User: The target is the helicase C-terminal domain of the ATP-dependent RNA helicase DeaD from Mycobacterium tuberculosis.

Target sequence: NISQSYIQVARKMDALTRVLEVEPFEAMIVFVRTKQATEEIAEKLRARGFSAAAISGDVPQAQRERTITALRDGDIDILVATDVAARGLDVERISHVLNYDIPHDTESYVHRIGRTGRAGRSGAALIFVSPRELHLLKAIEKATRQTLTEAQLPTVEDVN

Starting minibinder: QRRRRRREDEEEEEEEEKLEEEIEDLEEFIQQLRYLLEKLEYMLKNAPEGDEEDREELIELIIFIEFLIEEVEIEKEEAEEALRRARQ

Predicted structure:
């Protein structure tokens, strides 16, 4: 019950903000590759008025738990995380998983999409793919025996 | 003079930390690519006979992943050199 698609994008941060402005979601987890990127992206989202927070391995456990509780309670709607920091995360509100950075192996991919679609709910998983990453995406599709649907980035006209 | 030296020491420490993180990220990426390569090679070895398009696709992907690993290894070597220079 998890739809899986990818979007070819030239500039990932611009694409992220555009998806967030157009796509109806309840809560979203945004997977990024590095600890540094979690805070940078979360700060940029907050500067644009989105309710976002970051977690990574550098965040003390008590703060991680407060952030997850905030996501569960609706105090934040967007969680920016690394794979390690999001391991075992069980928040039913998560309606979308966005792979800002393409997952690099089958275990990571399966773990990430499993953050949505919980408790019998539907979910959506999106992957941002740069031109360089298209061949990597195809390799992952082959290795996981999954086929992802190409989707288009929403336009300003789509919000009408 | 002394305040300027302290600020320069802090900037050098931040540069070293960023380089160390970059190297760790690149090492993790290389490990992930090698695991993917192993999976693709296993699939090629066990591919059913008669599906030549599937085998050709696997070969193309394997070659691409091998090339990408080489590119990322070069990036890691460059970061390691920069770190050595920053530590001197």
């Amino acid at each position: 019950n998890i739809s899986q698609s990818y979007i070819q994008v030239a500039r990932k941060m611009d694409a992220l903000t555009r998806v967030l402005e157009v796509e109806p979601f309840e809560a979203m987890i945004v997977f990024v590759r590095t600890k540094q990127a979690t805070e940078e992206i979360a700060e940029k989202l907050r500067a644009r008025g989105f309710s976002a927070a970051a977690i990574s391995g550098d965040v003390p456990q008590a703060q991680r738990e407060r952030t997850i509780t905030a996501l569960r309670d609706g105090d934040i709607d967007i969680l920016v995380a690394t794979d390690v920091a999001a391991r075992g995360l069980d928040v039913e509100r998560i309606s979308h998983v966005l792979n800002y950075d393409i997952p690099h192996d089958t275990e990571s991919y399966v773990h990430r999409i499993g953050r949505t679609g919980r408790a019998g709910r539907s979910g959506a998983a999106l992957i941002f793919v740069s031109p360089r990453e298209l061949h990597l995406l195809k390799a992952i599709e082959k290795a996981t025996r999954q086929t992802l649907t190409e989707a288009q980035l929403p336009t300003v006209e789509d919000v009408n | 003079q002394r305040r300027r030296r302290r600020r320069e020491d802090e900037e050098e420490e931040e540069e070293e930390e960023k380089l160390e993180e970059e190297i760790e990220d690149l090492e993790e990426f290389i490990q992930q690519l090698r695991y993917l390569l192993e999976k693709l090679e296993y699939m090629l070895k066990n591919a059913p006979e008669g599906d030549e398009e599937d085998r050709e696709e696997l070969i193309e992907l394997i070659i691409f992943i091998e090339f990408l690993i080489e590119e990322v290894e070069i990036e890691k070597e460059e970061a390691e050199e920069a770190l050595r220079r920053a530590r001197q």

All structures and binding effects here are computed rather than measured.

What happens with F29->Y and L36->F in the binder's first helix?

Model: Predicted binding is improved, and this variant becomes the reference. The starting design has no reliable placement on the target. Now binder Y29 rests against target R132, while binder F36 contacts target D105, T106, L136, A139 and I140. The larger ring plausibly fills that partly hydrophobic patch, though neither change can be credited separately.

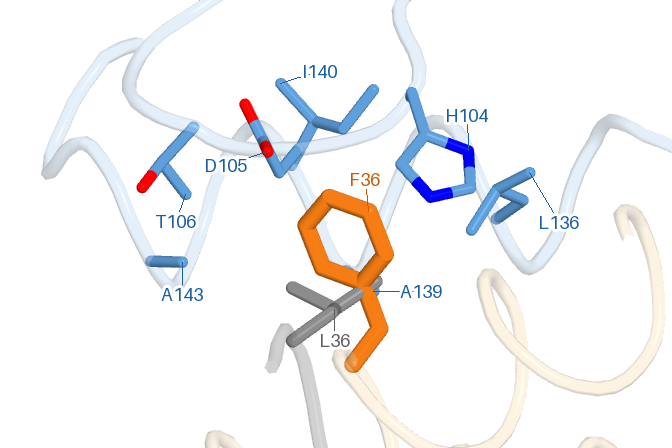
Binder L36->F, with the old side chain gray and the new one orange, beside target residues in blue, including T106, L136, A139 and I140. Only one of the repeated predictions is pictured each time, with dashes for its possible hydrogen bonds; the text follows the consensus of the predictions, so the two can differ.

User: What about E75->K in the second helix?

Model: This is predicted to weaken binding greatly, so the reference stays. Binder E75 forms a salt bridge with target R132, and with lysine there the binder has no dependable pose. Facing positive charges probably repel.

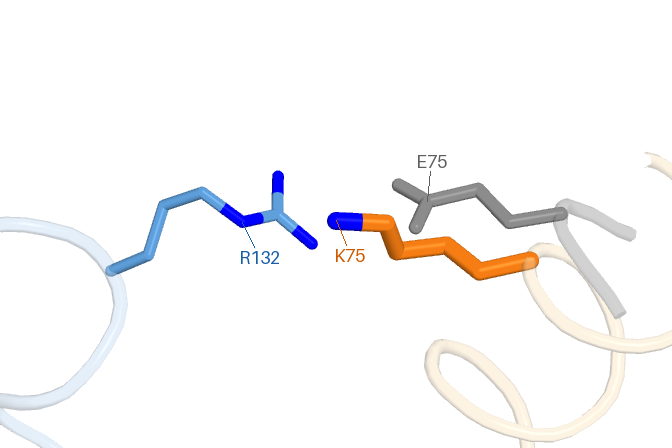
Binder E75->K beside target R132.

User: And M43->G in the first helix?

Model: Predicted binding is reduced, and methionine stays. Binder M43 lies against target K142, whereas the glycine variant cannot be placed confidently. Glycine removes the packing side chain and may also loosen the helix.

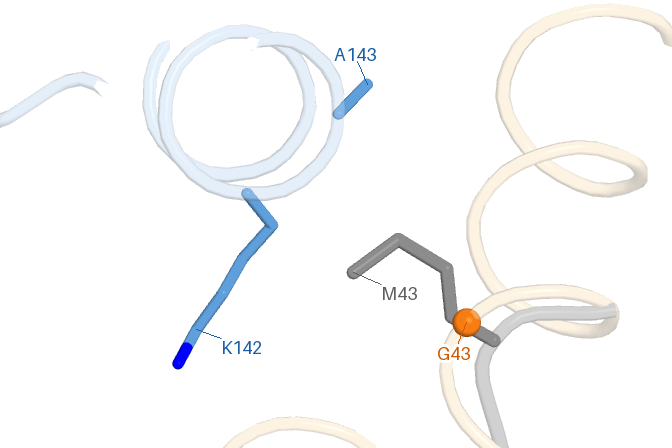
Binder M43->G, overlaid on the earlier design's pose, near target K142 and A143.

User: How does L61->I in the second helix fare?

Model: It is expected to be a much stronger binder and becomes the reference. Binder L61 touches target H135 and K138, while isoleucine touches K138 and A139.

The first helix's contacts shift too. Binder Y29 moves from target R132 to R33, binder D25 meets target T34, and binder L33 meets target L136. Binder D25 and E28 lose their salt bridges to target R33. Isoleucine branches closer to the backbone, which may seat both helices better.

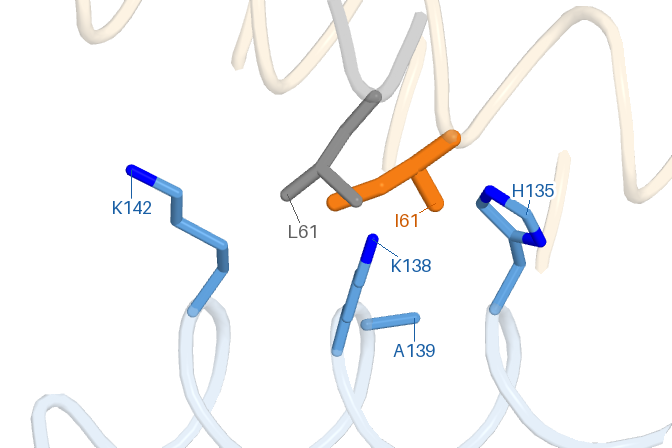
Binder L61->I among target H135, K138, A139 and K142.

User: What does L68->Y do, further along that helix?

Model: It is predicted to strengthen binding and is carried forward. Tyrosine keeps leucine's contacts with target R132 and L136 and also reaches E133. Elsewhere, binder F36 gains packing against target T106, and binder I65 against target H135. A ring with a polar tip seems suited to this border between hydrophobic and charged residues.

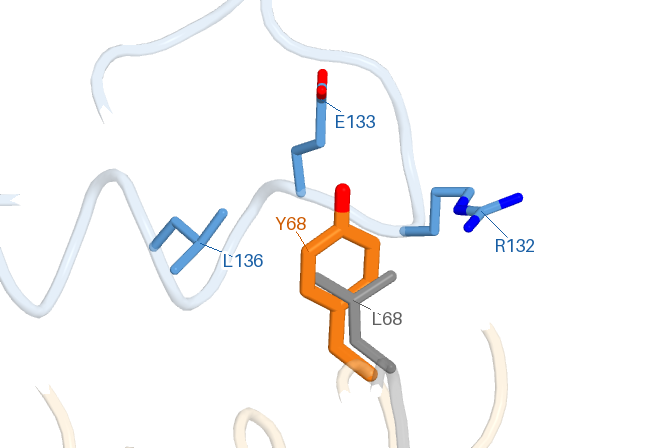
Binder L68->Y beside target R132, E133 and L136.

User: What about E21->D in the first helix?

Model: Predicted binding is reduced, so E21 stays. Either acid sits near the like charge of target D58. Binder D25 gains a salt bridge and a backbone hydrogen bond with target K35, and binder Q32 gains a hydrogen bond to target H104. These apparently helpful contacts do not explain the decline.

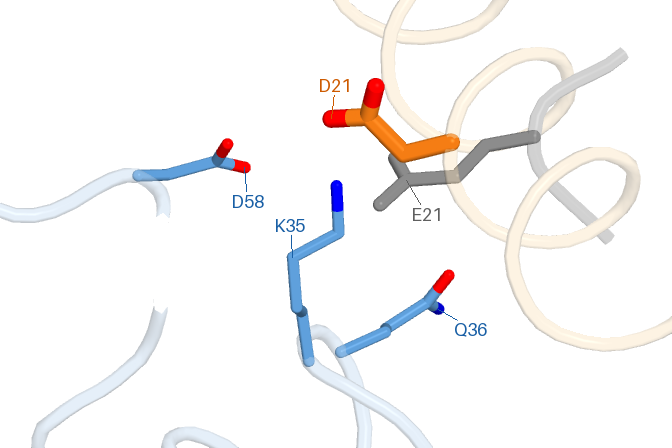
Binder E21->D near target K35, Q36 and D58.

User: And Y29->L together with E60->L?

Model: This variant is expected to be a much weaker binder, and neither change is kept. In the reference, binder Y29 packs against target R33 and H104, and binder E60, on the second helix, grazes target H135. The variant has no reliable pose. Losing the ring is a plausible cause, but the pair cannot establish that.

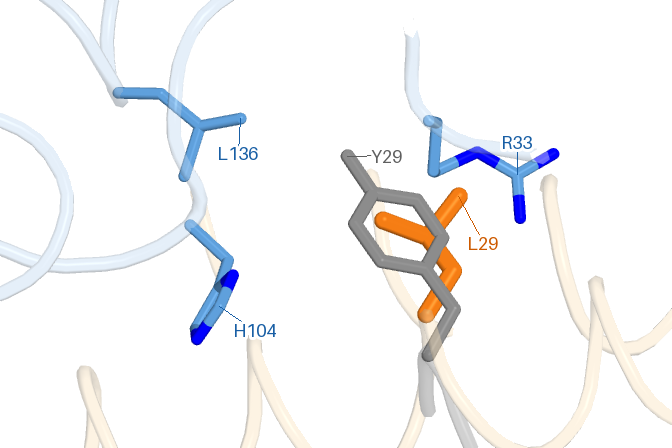
Binder Y29->L, overlaid on the earlier design's pose, near target R33, H104 and L136.

User: How about Q31->D in the first helix?

Model: Predicted binding is essentially unchanged, and the reference stands. Neither side chain makes a lasting contact with the target, which probably explains the tolerance.

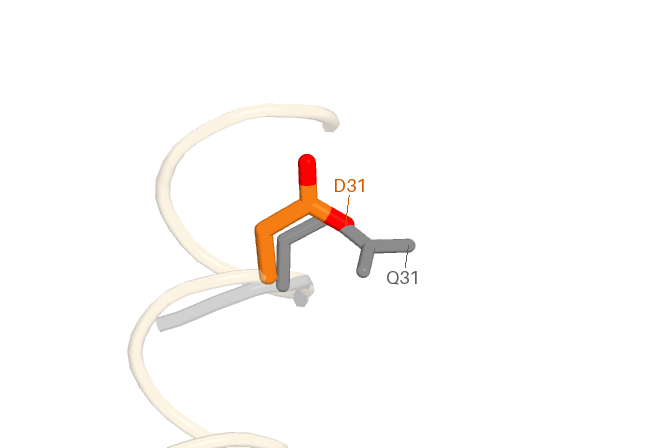
Binder Q31->D, with no target residue close enough to draw.

User: What happens with L26->R, E57->I and E71->K combined?

Model: They are predicted to weaken binding sharply, and all are dropped. In the reference, binder L26 on the first helix brushes target R33. On the second, binder E57 packs against target K142 and pairs with its charge, while binder E71 pairs with target R132. The variant cannot be placed with confidence. Removing acids and adding bases beside a positive surface is probably unfavorable, though each change's share is unknown.

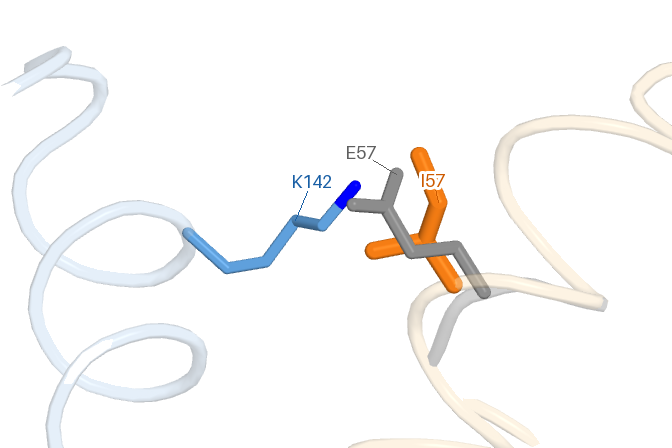
Binder E57->I, overlaid on the earlier design's pose, beside target K142.

User: And Y29->N with F36->Y?

Model: Predicted binding is greatly reduced, leaving the reference in place. There, binder Y29 contacts target R33 and H104, and binder F36 nestles among target H104, D105, T106, L136, A139 and I140. No convincing pose remains after the changes. Either the lost ring at 29 or the added hydroxyl at 36 could be responsible.

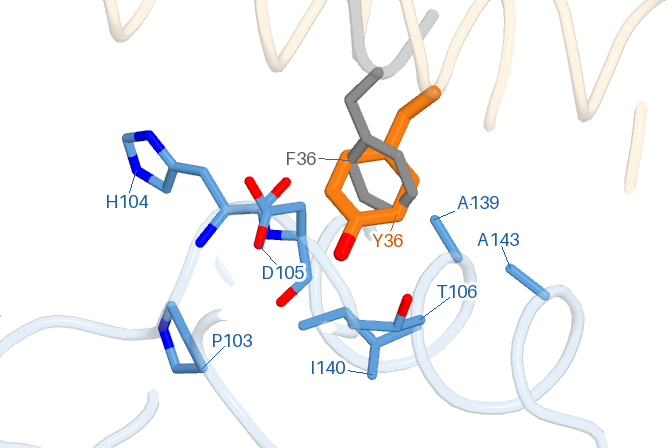
Binder F36->Y near target residues including H104, D105, T106, A139 and I140.

User: What does F36->Y do alone?

Model: It is predicted to weaken binding severely, so F36 stays. Phenylalanine fits between the target's H104 to T106 loop and the helix bearing L136, A139 and I140, but one added hydroxyl leaves the binder without a dependable placement. The pocket probably lacks room or a hydrogen-bond partner for it.

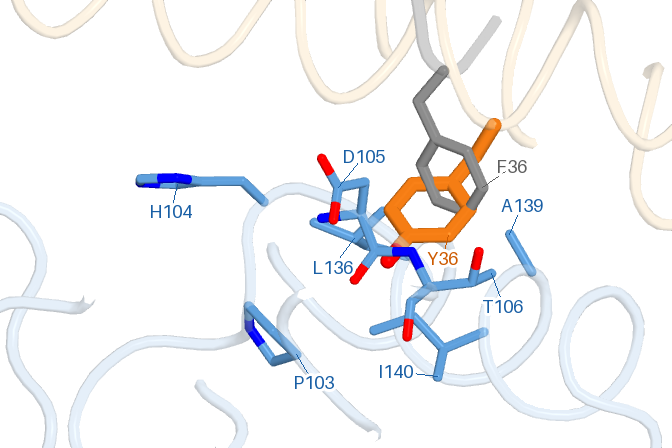
Binder F36->Y near target residues including D105, T106, L136 and I140.

User: And Y29->L alone?

Model: Predicted binding is much reduced, and Y29 is retained. Leucine still touches target R33 and H104, but its neighbors rearrange. Binder L33 trades target L136 for H104, binder Q32 loses target H104, and binder F36 loses target T106. Tyrosine may therefore help position the whole first helix.

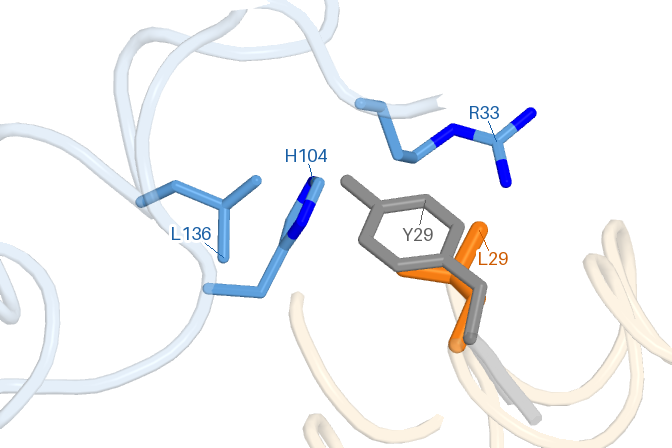
Binder Y29->L beside target R33, H104 and L136.

User: What about E22->L, Q32->G and E71->D together?

Model: This variant is expected to be a stronger binder and becomes the reference. Binder position 22 goes from skimming target Q36 to packing against T34. Binder G32 keeps only a faint contact with target H104, and binder D71 merely grazes target R132, giving up the salt bridge.

Target K35 gains packing from binder E21, plus a salt bridge and a backbone hydrogen bond from binder D25. Binder M43 and I65 lose contact with target A143 and H135, respectively. The gains around target T34 and K35 may outweigh the losses, but no single change can take the credit.

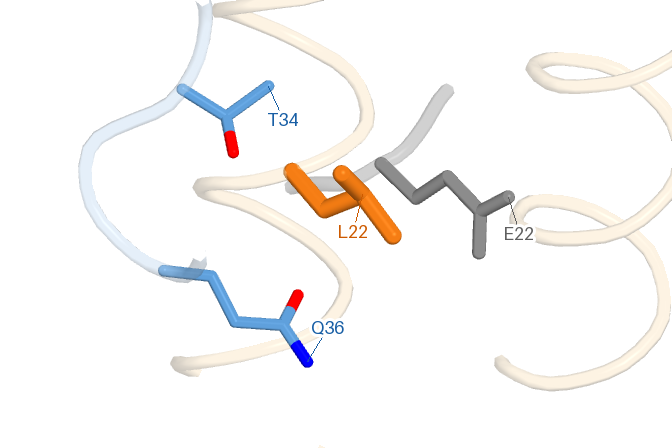
Binder E22->L near target T34 and Q36.

User: How do L22->Y, F64->Y and Y68->W fare?

Model: Together they are predicted to weaken binding greatly, and none is kept. Each retains its target packing partners: T34 for position 22, H135 for 64, and R132, E133 and L136 for 68. However, tryptophan lacks the hydrogen bond from binder Y68 to target E133. Binder Y29 also loses its hydrogen bond to the backbone of target I102, and binder E60 loses its hydrogen bond and packing with target H135.

A new hydrogen bond from binder K39 to target T106 and packing of binder L58 against target K142 apparently do not compensate. The added bulk may push polar partners out of alignment.

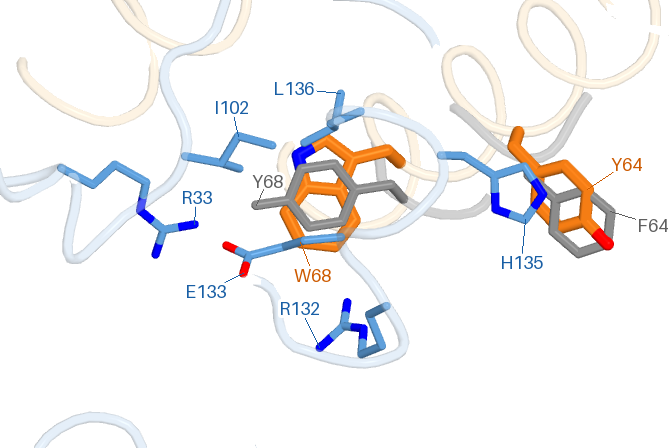
Binder Y68->W and F64->Y near target residues including R132, E133, H135 and L136.

User: And F64->Y alone, in the second helix?

Model: Predicted binding is about the same, so F64 stays. Either ring lies against target H135. Binder I65 regains contact with that histidine, while binder E75 loses its salt bridge to target R132. The previous variant's decline thus probably involves L22->Y, Y68->W or the combination of changes.

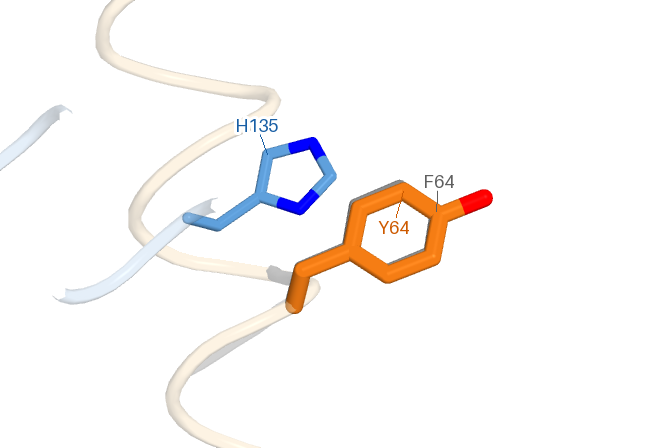
Binder F64->Y beside target H135.

User: Which design is best overall?

Model: It carries E22->L, F29->Y, Q32->G, L36->F, L61->I, L68->Y and E71->D. Its interface is confidently modelled, and its predicted binding is far stronger than the starting design's.

Final sequence: QRRRRRREDEEEEEEEEKLEELIEDLEEYIQGLRYFLEKLEYMLKNAPEGDEEDREELIEIIIFIEFYIEDVEIEKEEAEEALRRARQ

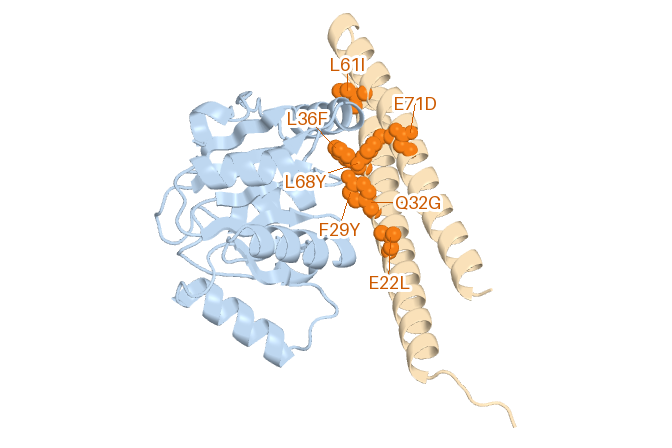
The whole final complex, with the target pale blue, the binder pale orange and side chains that differ from the start as orange spheres.

User: What does this target want from a binder?

Model: The predictions favor a closely fitted hydrophobic center, with binder F36 against target L136, A139 and I140, and binder I61 against target K138, A139 and K142. They favor tyrosine at binder positions 29 and 68, combining ring packing with hydrogen bonds to the target's I102 backbone and E133, respectively. Binder M43 adds packing against target K142. Binder L22 does so against target T34, though its benefit is not isolated.

Around this center, they favor acids facing the target's bases: binder D25 with K35, binder D54 and E57 with K142, and binder E75 with R33 and R132. Some salt bridges appear dispensable, so avoiding charge reversal may matter more than keeping every pair.

On the binder, aspartate at 31 and tyrosine at 64 are tolerated. The predictions argue against tyrosine at 36, leucine at 29, lysine at 75 and, less strongly, glycine at 43 and aspartate at 21.